The starting design was a 90-residue minibinder against the thiosulfate sulfurtransferase GlpE from Thermodesulfobacteriota. Its second strand paired with a target strand, and its helices lay alongside. All structures and binding effects here were predicted by computation, not measured.

Target: MAMQSCPHRIFILNVRHVGEGMNATITPQELQDMLAANTATVCDVRRLADYEADPRTIPGAAWHDPDQVDEWAAQLPKDKPVAIYCVRGGSVSKSVQAALGQKGFDVQYVEGGLAAWDEAHK

Starting binder: PSILEIMLREILNQLRDDGVISAWIIIPYLDPQTGYPDYTIIVRIRSARRFIRELIRRSRRFFREHGLPPQDLRRLIRQYERQGRQFMQQ

Predicted starting complex, target first:
């Protein structure tokens, strides 16, 4: 091995906005990282009809009825981030994220939902 | 400029002055889904581990000094750590 000083490298860091607006979402890649590290509680919040039509969940996720957030949220650990997803990351995810946020959870939803997750895992 | 941009520029200047990085560029872009700017930060470093550690420490100090929400800090730190790990695992 040749003796040389530690060479400089180029590091590229992408920083997404935090706070109102952007603190609500994560990408499928970010969810994959959280699952691998086991650092989040992952909740499938698809409407019942959508869940019954395709009962497969993202590995490690549990289905929770988005119309019953008050009931199941009481059973979630509050000291761990919560990641949620629905079919496409639309109104259901936004509604559940807001409800969990008001209860004091650190909660984000998957951009593009299960559809985006499936695309990333083709 | 957003408070996030102000913080990042202040910290990157500090890190250059302290020899942690030798150069930096911030490229803002507007996220069309949210309407808020996101940032691509390009730095010239010798140690990614040292850079990420110092970035976290100074971000935490900035949030404390400006009374910024701890939830936002945790989300920001997760972004730093994930990308630091990815870089170091190449």
């Amino acid at each position: 091995m040749a003796m040389q000083s530690c060479p400089h490298r180029i590091f590229i860091l992408n920083v997404r906005h935090v706070g109102e607006g952007m603190n609500a979402t994560i990408t499928p890649q970010e969810l994959q990282d959280m699952l691998a590290a086991n650092t989040a509680t992952v909740c499938d919040v698809r409407r019942l009809a959508d869940y019954e039509a395709d009962p497969r969940t993202i590995p490690g996720a549990a289905w929770h009825d988005p119309d019953q957030v008050d009931e199941w949220a009481a059973q979630l650990p509050k000291d761990k981030p919560v990641a949620i997803y629905c079919v496409r990351g639309g109104s259901v995810s936004k509604s559940v994220q807001a409800a969990l946020g008001q209860k004091g959870f650190d909660v984000q939803y998957v951009e593009g939902g299960l559809a985006a997750w499936d695309e990333a895992h083709k | 400029p957003s408070i996030l941009e102000i913080m990042l520029r202040e910290i990157l200047n500090q890190l250059r002055d302290d020899g942690v990085i030798s150069a930096w560029i911030i490229i803002p872009y507007l996220d069309p889904q949210t309407g808020y700017p996101d940032y691509t930060i390009i730095v010239r470093i010798r140690s990614a581990r040292r850079f990420i550690r110092e970035l976290i420490r100074r971000s935490r100090r900035f949030f404390r000094e400006h009374g910024l929400p701890p939830q936002d800090l945790r989300r920001l730190i997760r972004q730093y750590e994930r990308q630091g790990r990815q870089f170091m695992q190449q």

Binder residues 39, 41, 43 and 45 made backbone hydrogen bonds with target V15, L13, F11 and R9. Helix 2 covered target F11, while helix 3 reached target N14, R16 and D106.

In round 1, predicted binding under L8Y+I52W+R82V was impaired. The new aromatics found hydrophobic partners, Y8 on target V15 and W52 on target F11 and L13. In helix 3, however, V82 gave up salt bridges to target E30 and D33, which may have outweighed the extra packing.

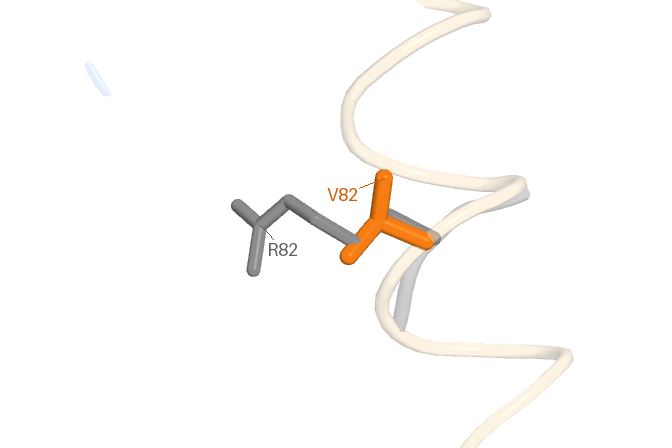
R82V, old side chain gray and new orange; target residues, blue in the close-ups, are too distant to appear here. Each close-up shows one of several predicted models, with close polar atoms joined by dashes; only those that persist from model to model count as bonds in the text.

Round 2 brought V43I+Q71R+D72L, and the binder was now expected to bind more readily. In helix 3, R71 formed a salt bridge with target D106, which the glutamine had only grazed, while binder R74 and R78 lost theirs. L72 traded target V18 and G19 for H17 and G104, and I43 kept the strand pairing. The pose also shifted, making credit hard to assign. All three mutations were carried forward.

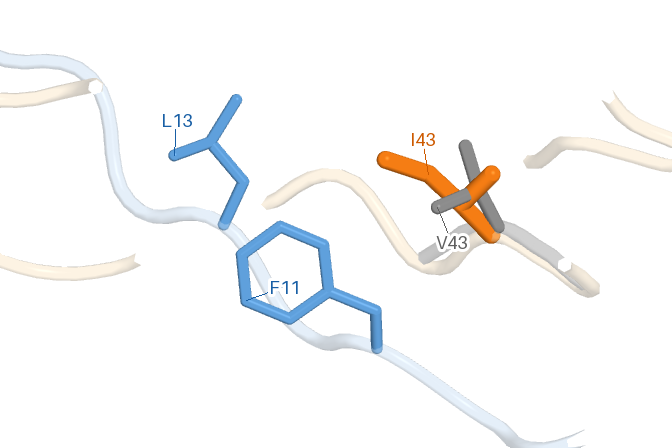
V43I beside target F11 and L13.

With Y39L+R44S in round 3, computed affinity decreased relative to the best design so far. L39 retained its backbone bond to target V15, but S44 hardly reached target H8 and I10, where the arginine had rested. Serine was plausibly too short for this strand position.

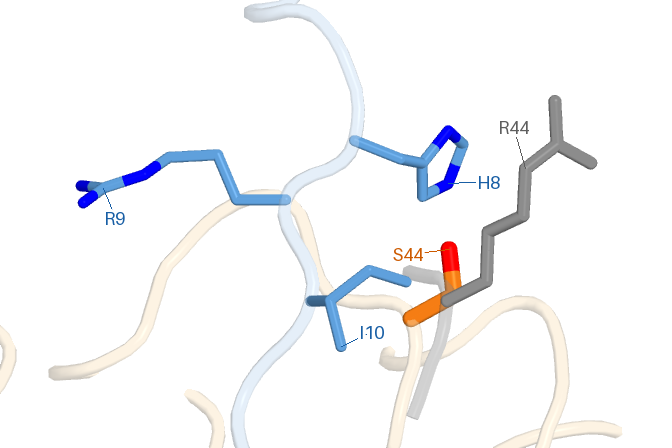
R44S with target H8, R9 and I10.

The round 4 sequence, containing T40H+R71V, was predicted to bind more loosely. H40 still hydrogen-bonded to target N14, whereas V71 had no lasting partner. Losing the charge pair with target D106 seemed the likelier cause.

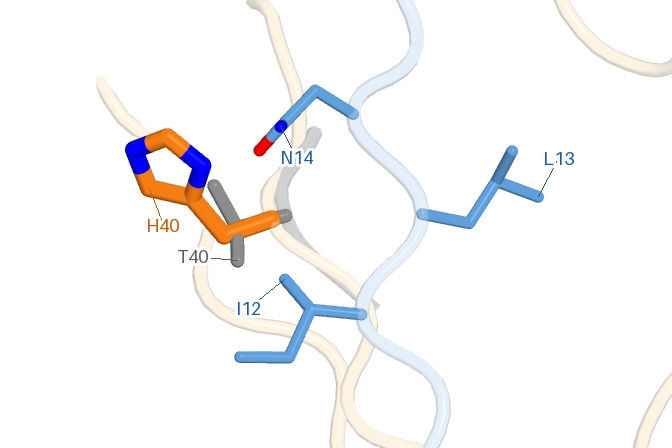
T40H near target I12, L13 and N14.

Under I42W+F87I in round 5, modelled binding suffered. On the strand, W42 gained packing against target I10 and I12. In helix 3, I87 kept target F11 but lost R9 and I10. Either mutation could have been responsible.

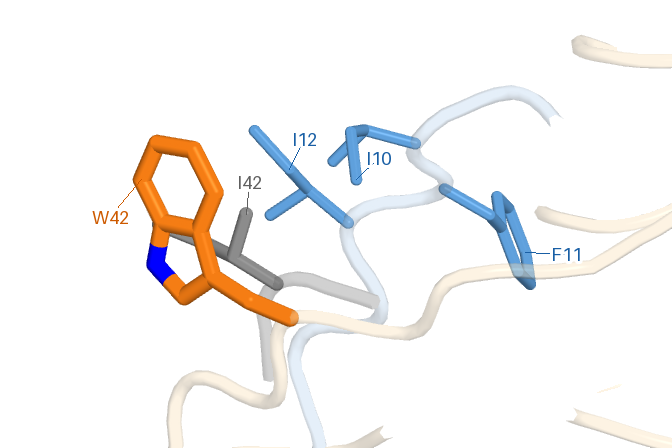
I42W alongside target I10, F11 and I12.

Round 6 introduced Q83M alone, and the binder was expected to bind far less readily. From helix 3, the glutamine had touched target L13 and N14 and hydrogen-bonded to the N14 backbone. Methionine kept only the L13 contact, and the binder's N-terminus let go of target Q102. The amide probably provided an anchor that a similarly sized hydrophobic group could not.

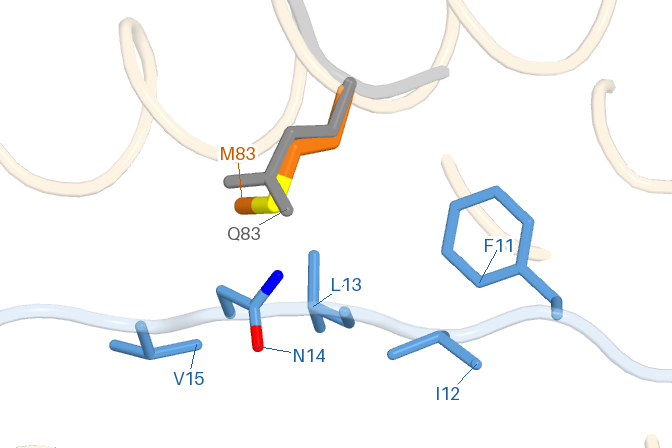
Q83M and the target stretch from F11 to V15.

For L68I+F87S in round 7, predicted affinity fell. Loop residue I68 met target M22, and S87 hydrogen-bonded to target R9 while still touching F11. The pose moved and the binder's N-terminal contacts with target Q102 disappeared, possibly cancelling those gains.

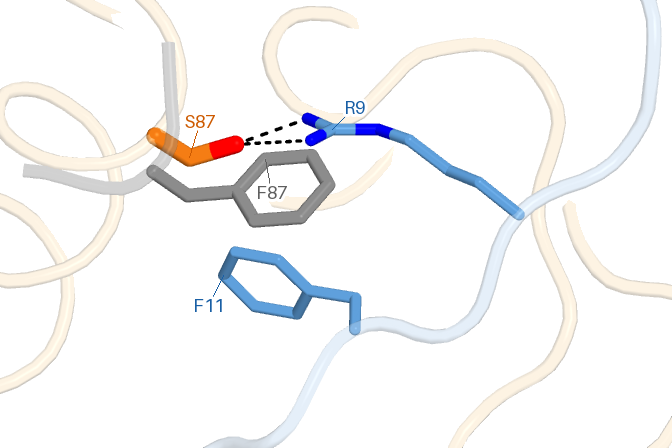
F87S with target R9 and F11.

The sequence carrying G84K in round 8 bound more loosely in the prediction. Glycine and lysine alike only brushed target F11 from helix 3, so the local contacts did not explain the result.

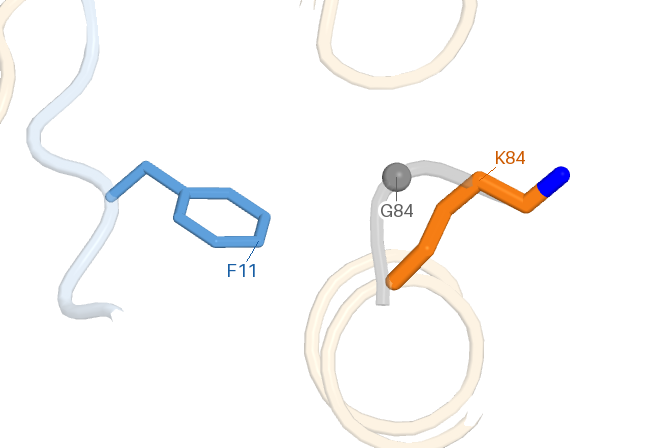
G84K near target F11.

In round 9, computed binding under R75N+F87Q improved. N75 gave up a salt bridge to target D106 and contact with V18, but kept a hydrogen bond to the target's H17 backbone, added one to the G19 backbone and leaned on M22. Q87 stayed against target F11 and bonded to the I12 backbone. Amides appeared to suit this accessible main chain, although neither mutation was tested alone. Both were kept.

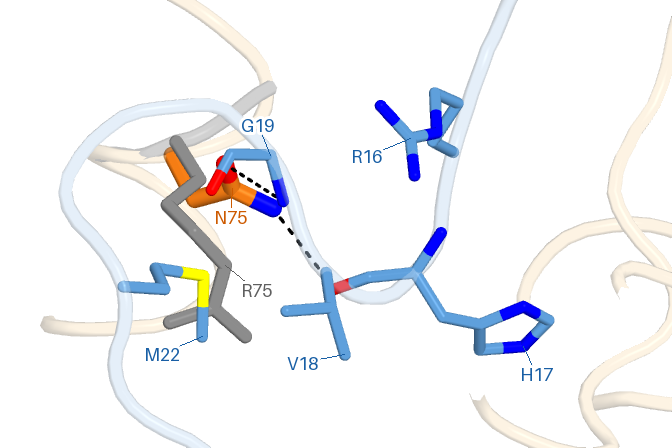
R75N among target R16, H17, V18, G19 and M22.

Given P69N+Q83I in round 10, the binder was expected to engage the target far less readily. Loop residue N69 touched target D106 as proline had. I83 sat against target F11 and L13 but lost the bond to the N14 backbone. As with methionine, hydrophobic contact seemed a poor substitute.

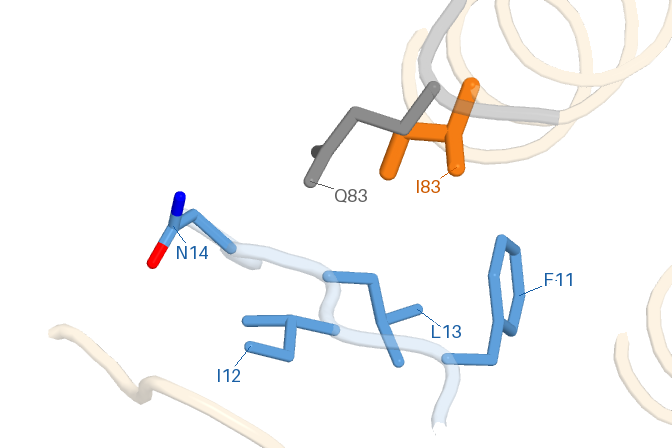
Q83I facing target F11, I12, L13 and N14.

With L76I in round 11, modelled affinity dropped below that of the best design so far. The helix 3 leucine had only skimmed target V15 and R16, and isoleucine made no stable contact. Beta-branching may have suited the helix less well, but the contacts offered little explanation.

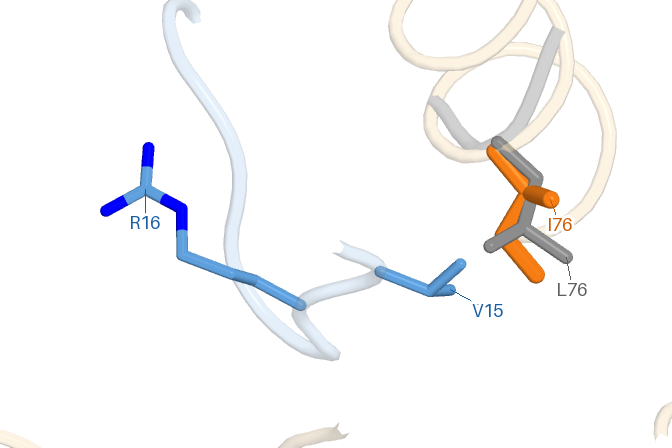
L76I near target V15 and R16.

The round 12 sequence, with the reversion I43V, was predicted to bind about as tightly. Both residues paired with the backbone of target F11, and valine also packed against that residue. This suggested that the gain in round 2 had come from the helix 3 mutations. The binder kept I43.

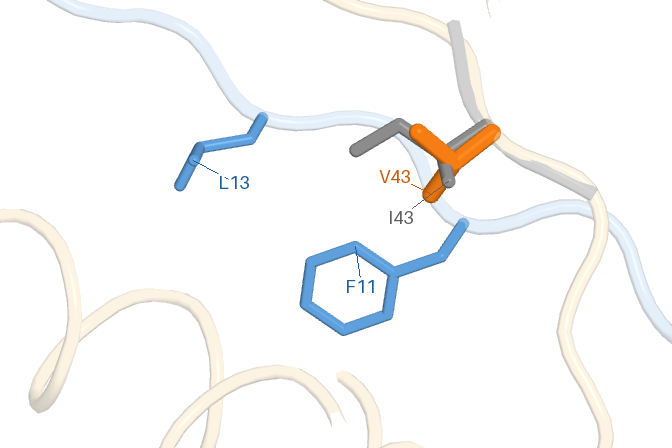
I43V beside target F11 and L13.

Under I41V+Y80V in round 13, predicted binding strengthened. V41 held its backbone bond to target L13 but stopped packing there, while V80 in helix 3 touched that leucine as tyrosine had. Smaller side chains may have eased crowding, though the contacts showed no clear cause. The pair joined the best design so far.

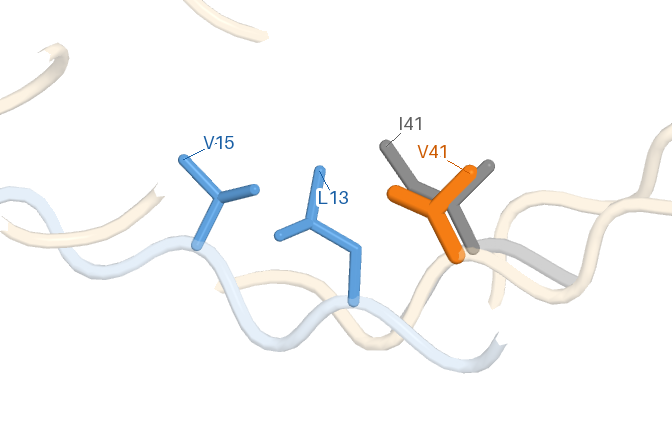
I41V with target L13 and V15.

After R46L+I52V in round 14, the binder was expected to bind less readily. Loop residue R46 had hydrogen-bonded to target S5, H8 and the C6 backbone. Leucine still lay against target C6 and H8 but could not supply those bonds. Since V52 remained on target F11, the lost polar contacts were the more probable cost.

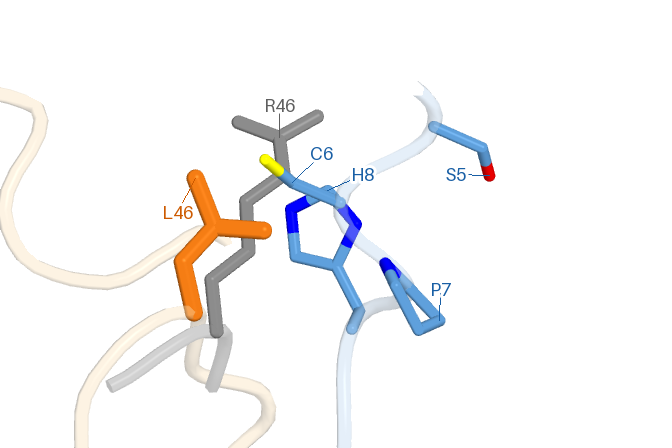
R46L next to target S5, C6, P7 and H8.

For P37L+D38W+G67D in round 15, computed affinity decreased sharply. Early in strand 2, P37 and D38 had both hydrogen-bonded to target H17, the proline through its backbone. L37 scarcely met the target, W38 lay across target N14, V15 and R16, and loop residue D67 found no steady partner. Binder Y36 also left target H17 and V18, so disruption around that histidine was a reasonable explanation.

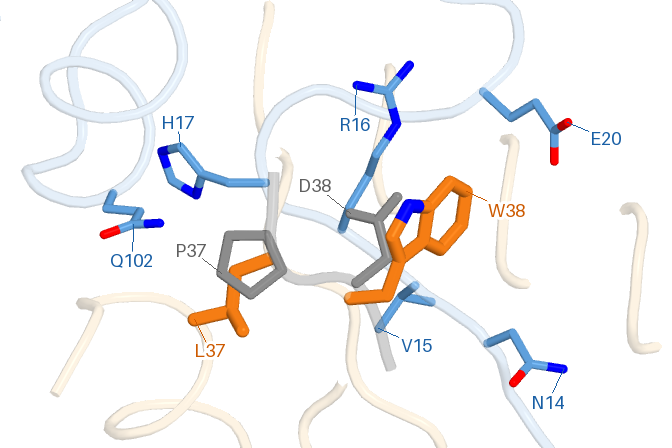
D38W and P37L with target N14 through H17, E20 and Q102.

The sequence containing S2D in round 16 was modelled as binding more tightly. Near the binder's N-terminus, D2 kept serine's contact with target Q102 and added a hydrogen bond to target H17, while binder D38 lost its bond to that side chain. A carboxylate may have been better placed to meet the histidine from here. The mutation was retained.

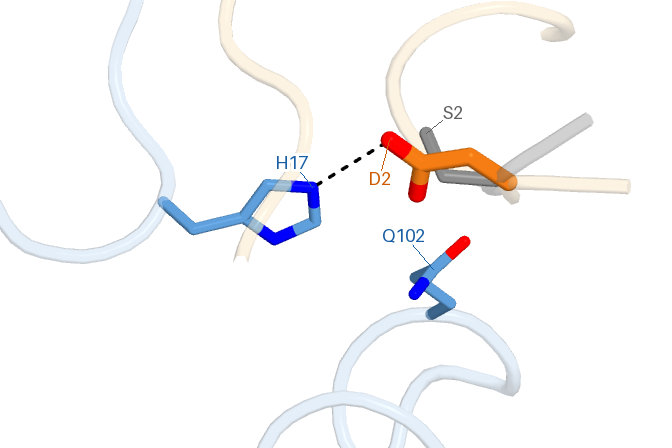
S2D with target H17 and Q102.

The best design overall carried S2D+I41V+V43I+Q71R+D72L+R75N+Y80V+F87Q. It was predicted to bind far better than the start, with a confidently modelled interface.

Final binder: PDILEIMLREILNQLRDDGVISAWIIIPYLDPQTGYPDYTVIIRIRSARRFIRELIRRSRRFFREHGLPPRLLRNLIRQVERQGRQQMQQ

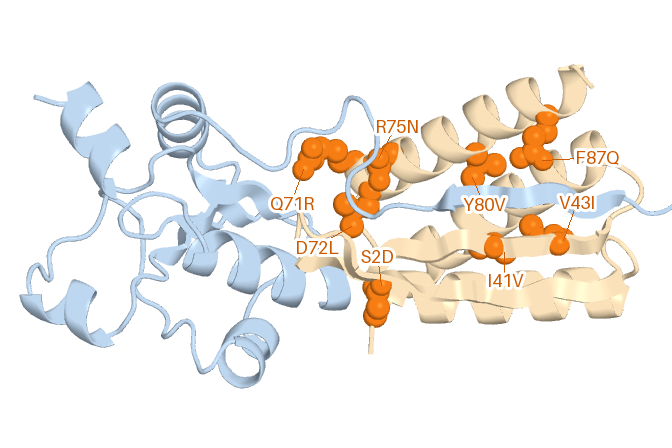
The final complex, target pale blue and binder pale orange, with side chains that differ from the start as orange spheres.

Taken together, the predictions favored a binder that paired its strand with target R9 through V15 and covered target F11 with hydrophobic residues such as I45, F51 and I52. Modest aliphatic side chains sufficed nearby: valines at binder positions 41 and 80, and valine or isoleucine at 43.

Around that core, they favored well-placed polar groups. The clearest cases were binder Q83 at the target's N14 backbone and binder D2 at target H17. Combined mutations also supported R71 opposite target D106, amides at 75 and 87 facing target backbone, arginines at 44 and 46, and the P37 and D38 pair near target H17. The main things to avoid were hydrophobic replacements for those polar side chains, above all at 83, along with lysine at 84 and isoleucine at 76. None of the combinations that added a tryptophan improved predicted binding, despite their new packing.